# Redesigning a nanobody against a bacterial ABC transporter-related protein

The target was a bacterial ABC transporter-related protein: MNFIEIKNLVKQYYTGAEEVRAVNGISMNIQKNEFIILLGQSGSGKSTLLTAIGGLNKPTSGSVIVDQIDIYRLNNSRLADFRKEYIGFIFQNFQLMPYLTVEENIMMPLSITELSSEEQRARVDALIKKISLTGKSKRLIHELSGGEQQRVAIARALVNDPLIILADEPTGNLDSRTGAAIMDLFSELNDEGKTIIIVTHNKEYVHYSTKCVELHDGSVKNIEIFKNAMAPAEI

The starting nanobody, numbered sequentially along its chain, was: QLQLVESGGGLVQAGGSMRLSCAASGFTGTPRMGWHRQAPGKQRELVAKIKADVTDYDDSVKGRFTISRDNTKNTVYLQMNSLKVEDTAVYYCAAFRIRTGKPLYYWGQGTQVTVSS

In silico complex, binder last:
Amino acid sequence: MNFIEIKNLVKQYYTGAEEVRAVNGISMNIQKNEFIILLGQSGSGKSTLLTAIGGLNKPTSGSVIVDQIDIYRLNNSRLADFRKEYIGFIFQNFQLMPYLTVEENIMMPLSITELSSEEQRARVDALIKKISLTGKSKRLIHELSGGEQQRVAIARALVNDPLIILADEPTGNLDSRTGAAIMDLFSELNDEGKTIIIVTHNKEYVHYSTKCVELHDGSVKNIEIFKNAMAPAEI
Amino acid sequence: QLQLVESGGGLVQAGGSMRLSCAASGFTGTPRMGWHRQAPGKQRELVAKIKADVTDYDDSVKGRFTISRDNTKNTVYLQMNSLKVEDTAVYYCAAFRIRTGKPLYYWGQGTQVTVSS
């Protein structure tokens, strides 16, 4: 049974009198615990596809079914509940609240839950440790490096324990070494059971993936499937 | 440091059952894990692997062997049923993770399983 089903998805915009199809009839299936890389150049439709999967960008036509839920048939309130339960988003520009501390940024999505203050604190403290920022919980965002800011954004995305992590160019503002460390963290999350979908133009990240989908002009150009073996047979 | 310790091996009659355990220590999170075996005079071969809760098996053991994991104990098990003499081997626990874009493999010391006719 497919975890995510994308069926004939179309997203179009109008610029004056002209129609532009950012996503032009995409169908694909994603299994639970996959690590998906969406490759493509600017304008290929990868960010539009990612935000449609995440319940942030209603398609013009077609459907997105997640865990047997046709998410765009939900009303706005229930779609927000879906995102809270299923989806963690990470963005290239971090999108952190600059006037809040590390712990306040991570805790923010919990404010709409029914967890006790003690439960909220415990989750946030565990996540700060997980992202290797122990001792920095009270720091303001501007006191952090770009890599540290992205780690905070990842912790925030994790705080409601989502099943799916969606990342849009998560290393685009980072140097190559720092970016590799962020990708390693996504790999650890995937090993723990998360389904990961990352939009990137960096082909070097393909070997993290179980499936690589190349997009061109709003359509699927190529799909490459990888089997991640435990150890090579010749060892 | 990072360590994998197998236990549960020994001697068993054909048709019997045995359960192997592998305790992992020093790993952050829940690495991908699996079992390999090496019979006398043969190359080491994959038996079963587990990533999160997704399992995969070599064709020779499908339906007879089951891999499972207890994340609270950071321990992976191999339940071996309907054992055959051909299953006689040293069984190795393995773990795998990616760091800086490179695969890293970790091995236990192995435990002997002997299946007598």

All structures and binding outcomes here were predicted by computation, not measured.

1. The substitution K51N, in CDR2, weakened the modelled interaction. Lys51 had rested against the target's Asn190 and hydrogen-bonded to it, whereas the variant could not be placed reliably. Asparagine may be too short to reach that partner. The starting design remained the current lead.

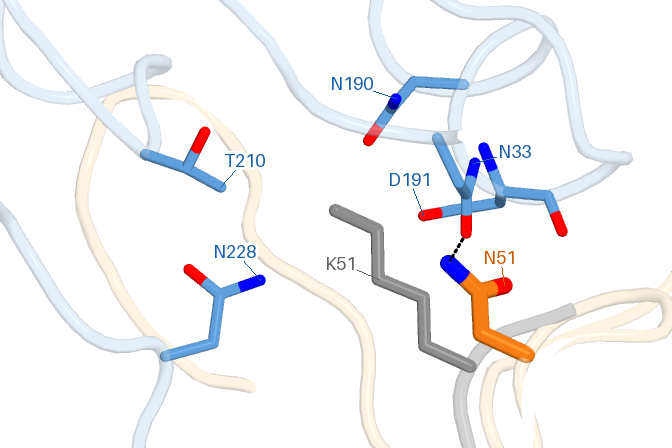
K51N beside target Asn190 and Asp191, with the old side chain in gray, the new one in orange and target residues in blue. In every panel, a dashed line is a polar contact in that particular model; a bond that most other predictions lack is treated as absent in the text.

2. With M33I/A52D/R99N, the modelled interface deteriorated. Arg99 in CDR3 had formed a salt bridge with target Glu188, while Met33 and Ala52 only grazed the target. No clear binding mode emerged. Removing the bridge or putting an aspartate near target Asp191 and Glu192 could each have hurt, and all three substitutions were dropped.

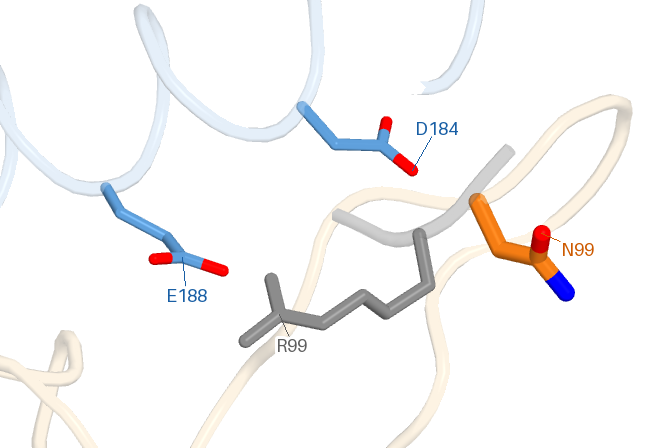
R99N near target Asp184 and Glu188, with the variant laid onto the earlier design's pose.

3. T28Y, in CDR1, also made the modelled interaction weaker and was discarded. Thr28 had only brushed target Glu188, and the variant's position was uncertain. A large aromatic ring may not fit there, but the contacts do not settle the cause.

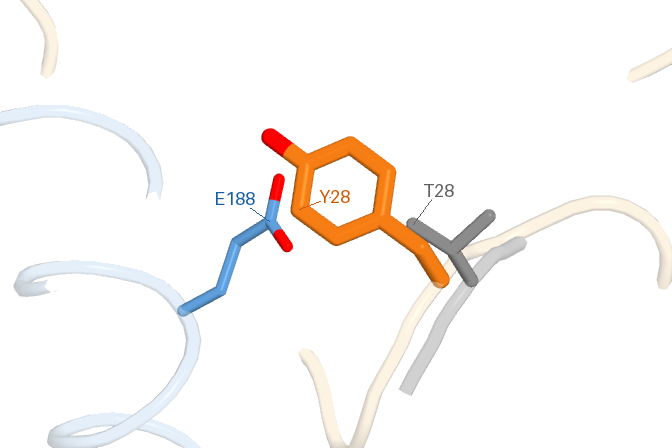
T28Y near target Glu188, with the variant superimposed on the earlier pose.

4. The modelled interface deteriorated with M33Y, leaving the current lead unchanged. Met33 in CDR1 had made marginal contact with target Met230, and the variant found no dependable orientation. Both tyrosine and the earlier isoleucine are less flexible than methionine and may have disturbed the nanobody's own packing.

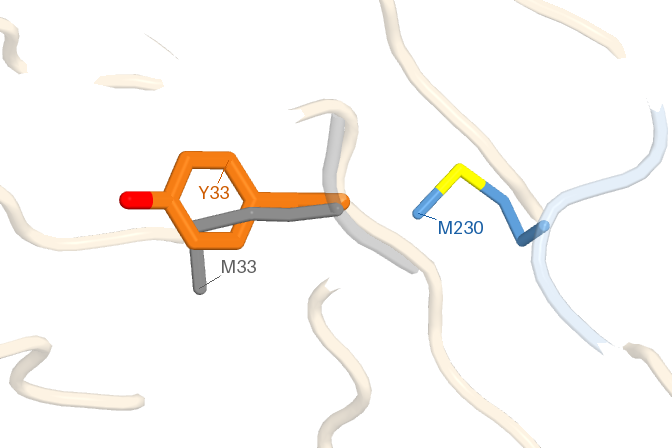
M33Y near target Met230, with the variant overlaid on the earlier pose.

5. V54L strengthened the modelled interaction and became the current lead. Val54 in CDR2 had scarcely reached target Asn33, whereas leucine, one carbon longer, packed against it. That extra reach probably helped, even though the binder's Arg99 stopped packing against target Glu188.

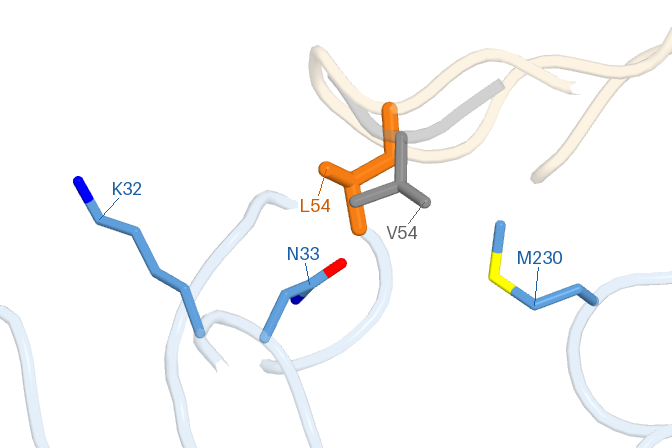
V54L with target Lys32, Asn33 and Met230.

6. The CDR3 variant F96H/I98Y/R99P made the modelled interaction much weaker and was set aside. Ile98 had leaned on target Tyr208, while Phe96 and Arg99 made only glancing contacts. The new complex was too uncertain to interpret. Proline may have distorted the loop, or tyrosine crowded its neighbours, but the effects cannot be separated.

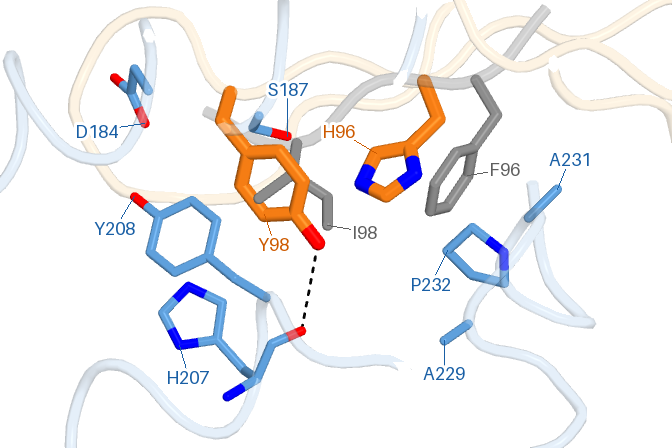
I98Y and F96H among target residues including Asp184, Tyr208 and Pro232.

7. T100G improved the modelled interface and joined V54L in the current lead. Both threonine and glycine hydrogen-bonded to target Asp184 through the CDR3 backbone, so the contacts do not explain the gain. Glycine permits backbone angles that threonine resists and may have relaxed the loop.

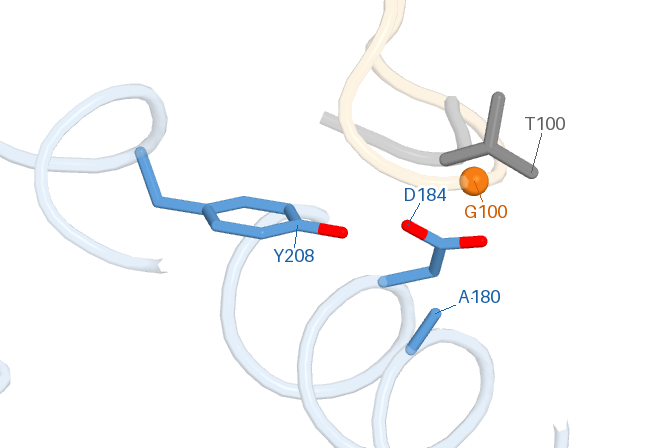
T100G with target Ala180, Asp184 and Tyr208.

8. With T30P/I98V/R99K, the modelled interaction grew stronger, and all three were carried forward. In CDR1, Pro30 settled against target Glu192, which threonine had only skimmed. Val98 kept the contact with target Tyr208, and Lys99 retained the salt bridge to target Glu188 without arginine's packing. The binder's Arg97 also gained a salt bridge to target Asp191. No single substitution can take the credit.

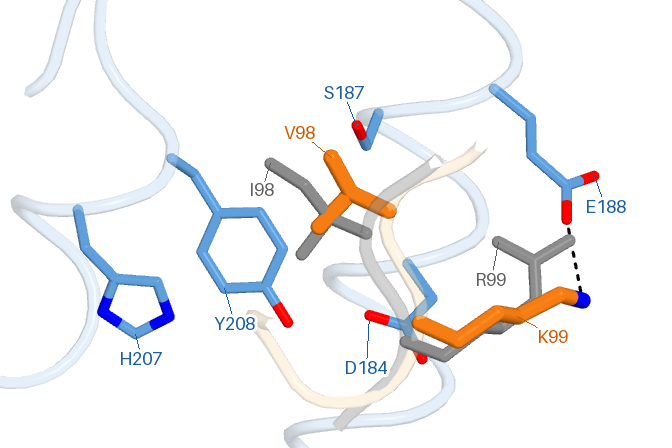
I98V and R99K among target residues including Asp184, Glu188 and Tyr208.

9. A52G left the modelled interaction essentially unchanged and was not kept. Ala52 in CDR2 had lightly touched target Asn33 and the stretch from Asp191 to Gly193. Glycine made a backbone-to-backbone hydrogen bond with that Asp191, but added flexibility may have cancelled the benefit.

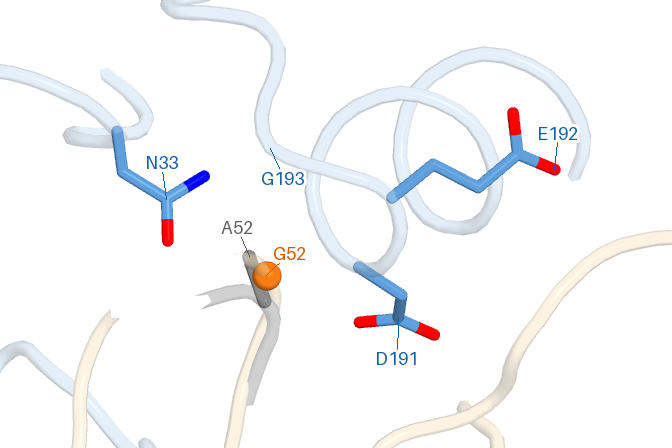
A52G with target Asn33, Asp191, Glu192 and Gly193.

10. The modelled interaction weakened with R32K, so the current lead kept its CDR1 arginine. Lysine preserved the packing and salt bridge with target Asp191 but lost a hydrogen bond to the backbone of target Ala229. Arginine's branched tip readily engages several partners at once, which probably mattered in this pose.

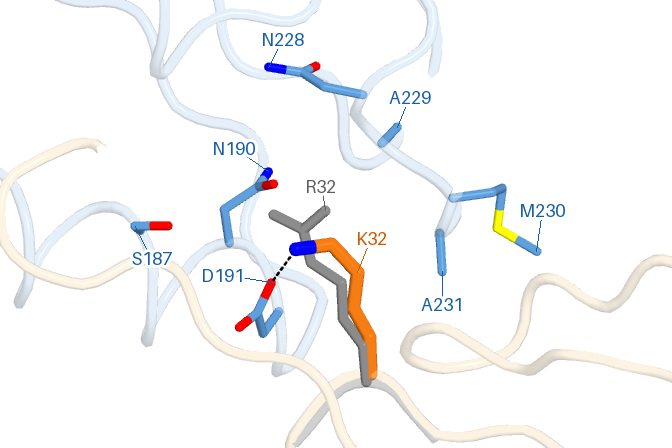
R32K among target residues including Asp191, Ala229 and Met230.

11. Y105R made no appreciable difference to the modelled interface and was not adopted. Tyr105 in CDR3 had grazed target Pro232 and Ile235, and arginine grazed only the proline. Such a peripheral position seems to place few demands on its side chain.

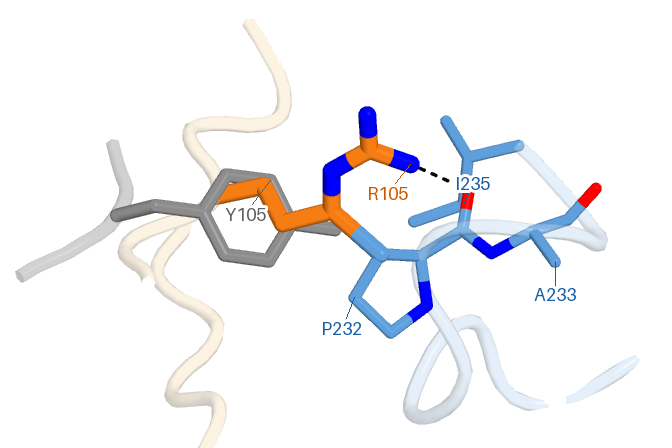
Y105R with target Pro232, Ala233 and Ile235.

12. After G101I, the modelled interface deteriorated sharply, and the current lead stood. The backbone of Gly101 in CDR3 had hydrogen-bonded to target Tyr208, while the variant had no trustworthy placement. A bulky, branched side chain probably obstructed that close approach or the loop shape behind it.

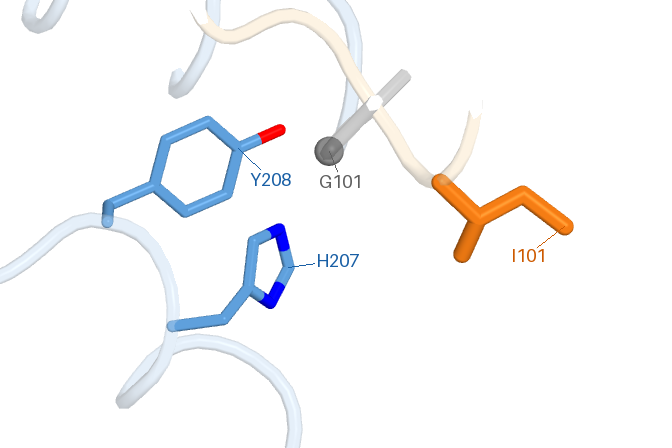
G101I with target His207 and Tyr208.

13. D56I greatly weakened the modelled interaction and was rejected. Asp56 in CDR2 had hardly touched target Met230. Isoleucine packed against target Ile225 and Lys227, and the nanobody shifted on the target. The new hydrophobic contact may have come at the expense of a better overall fit.

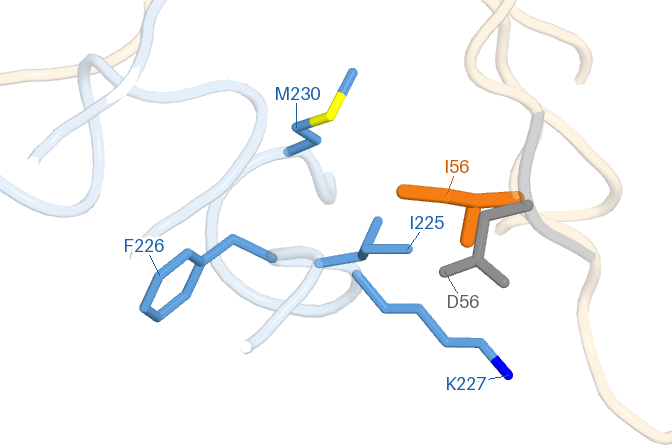
D56I near target Ile225, Lys227 and Met230, with the old binder laid onto the new pose.

14. R32K/F96Y/L104N/Y105D improved the modelled interface and became the current lead. Lys32 lay against target Asp191 and Met230, without arginine's salt bridge or hydrogen bond. Tyr96 remained marginal, position 104 still had no lasting contact, and Asp105 lost tyrosine's faint ones. The nanobody also moved: its Thr28 now packed against target Lys130, its Leu54 met target Pro232, and its Val98 traded target Tyr208 for Asp184. Since R32K alone had hurt, the gain presumably depended on the other substitutions or on the combination, perhaps through this repositioning.

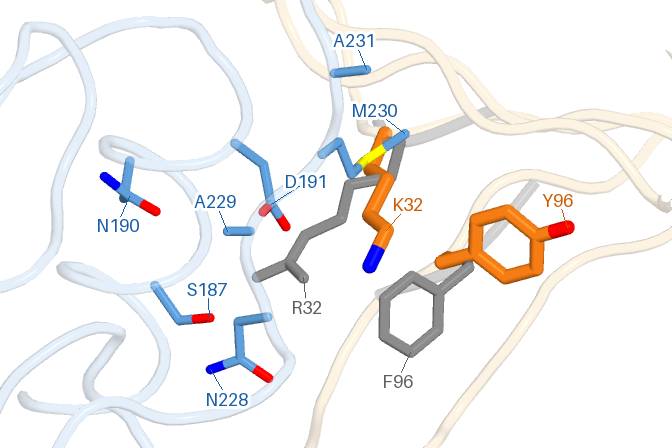
R32K and F96Y among target residues including Asn190, Asp191 and Met230.

15. The modelled interaction became far weaker with G101V, which was discarded. Gly101 had been making backbone hydrogen bonds to target Asp184 and Tyr208, and the variant could not be positioned with any certainty. Valine, like isoleucine, branches next to the backbone, which suggests that this spot needs glycine's small size or flexibility.

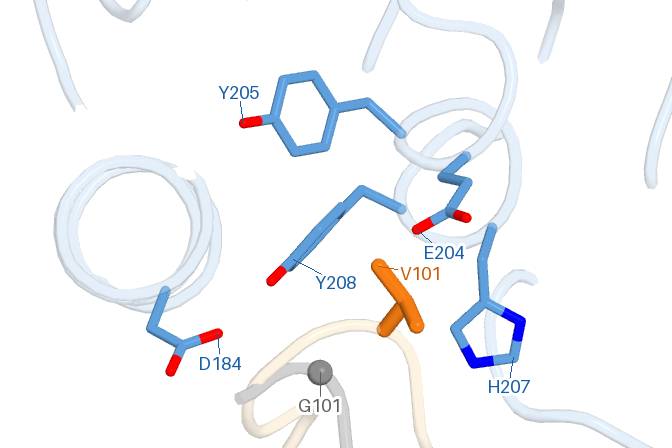
G101V among target residues including Asp184, His207 and Tyr208.

16. G29Y/P30T/T55G/Y96T caused a large deterioration in the modelled interface and was not retained. Pro30 had been nestled against target Glu192, while the other three positions touched the target only lightly. No convincing arrangement emerged. Replacing an adjacent glycine and proline may have reshaped CDR1, although any of the four could have contributed.

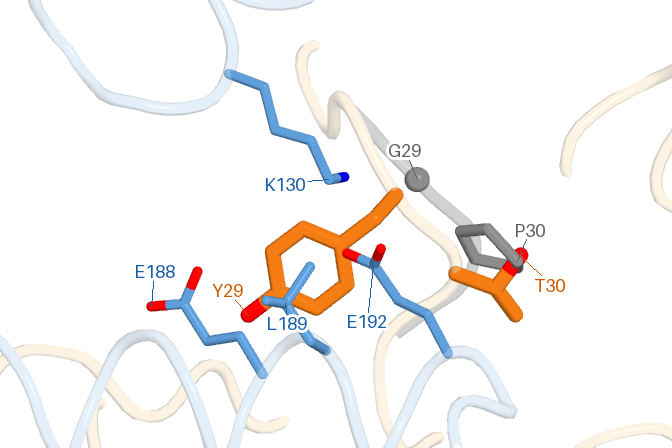
G29Y and P30T near target Lys130 and Glu192, with the variant laid onto the earlier pose.

17. K51N, now made in the current lead, weakened the modelled interaction severely and was dropped. Lys51 had hydrogen-bonded to target Asn190 and lain against that residue, Asp191 and Met230. Asparagine again left the binding mode unresolved, supporting the idea that lysine's length, and perhaps its charge, matters here.

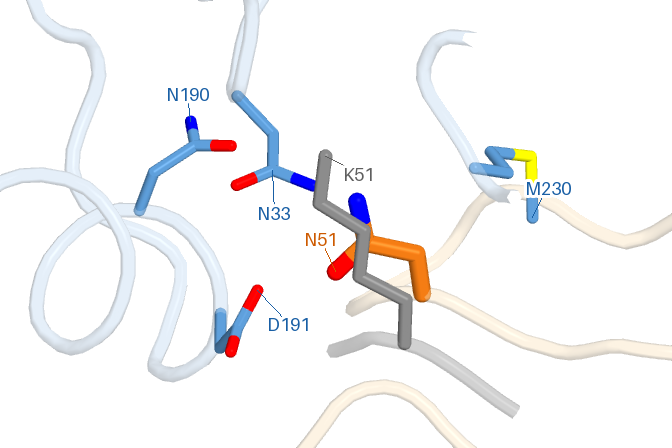
K51N with target Asn33, Asn190, Asp191 and Met230.

The best design was variant 14, which carried T30P/R32K/V54L/F96Y/I98V/R99K/T100G/L104N/Y105D. Its modelled interaction was far stronger than the starting nanobody's, and its interface was predicted with confidence.

Its sequence was: QLQLVESGGGLVQAGGSMRLSCAASGFTGPPKMGWHRQAPGKQRELVAKIKADLTDYDDSVKGRFTISRDNTKNTVYLQMNSLKVEDTAVYYCAAYRVKGGKPNDYWGQGTQVTVSS

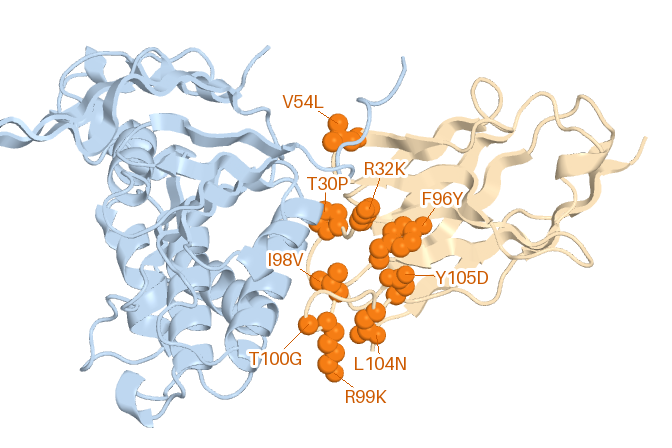
The final complex, with the target in pale blue, the binder in pale orange and side chains that differ from the start as orange spheres.

Against this target, the predictions favor a binder that engages all three loops. In CDR1, they favor a small polar Thr28 touching target Lys129 and hydrogen-bonding to Lys130, with Pro30 against target Glu192. A long, basic residue at position 32 covers target Asp191, although lysine displaced arginine successfully only alongside other substitutions. In CDR2, Lys51 reaches target Asn190, while Lys49 and the hydrophobic Leu54 pack around target Met230.

In CDR3, the predictions favor a positive charge for target Glu188, supplied in the end by Arg97, and a compact Val98 against target Asp184. Glycines at 100 and 101 suit the backbone hydrogen bonds to target Asp184 and Tyr208, while position 105 appears tolerant. The predictions disfavor shortening Lys51, branched residues at 101, tyrosine at 28 or 33, and isoleucine at 56, even though it adds local contacts.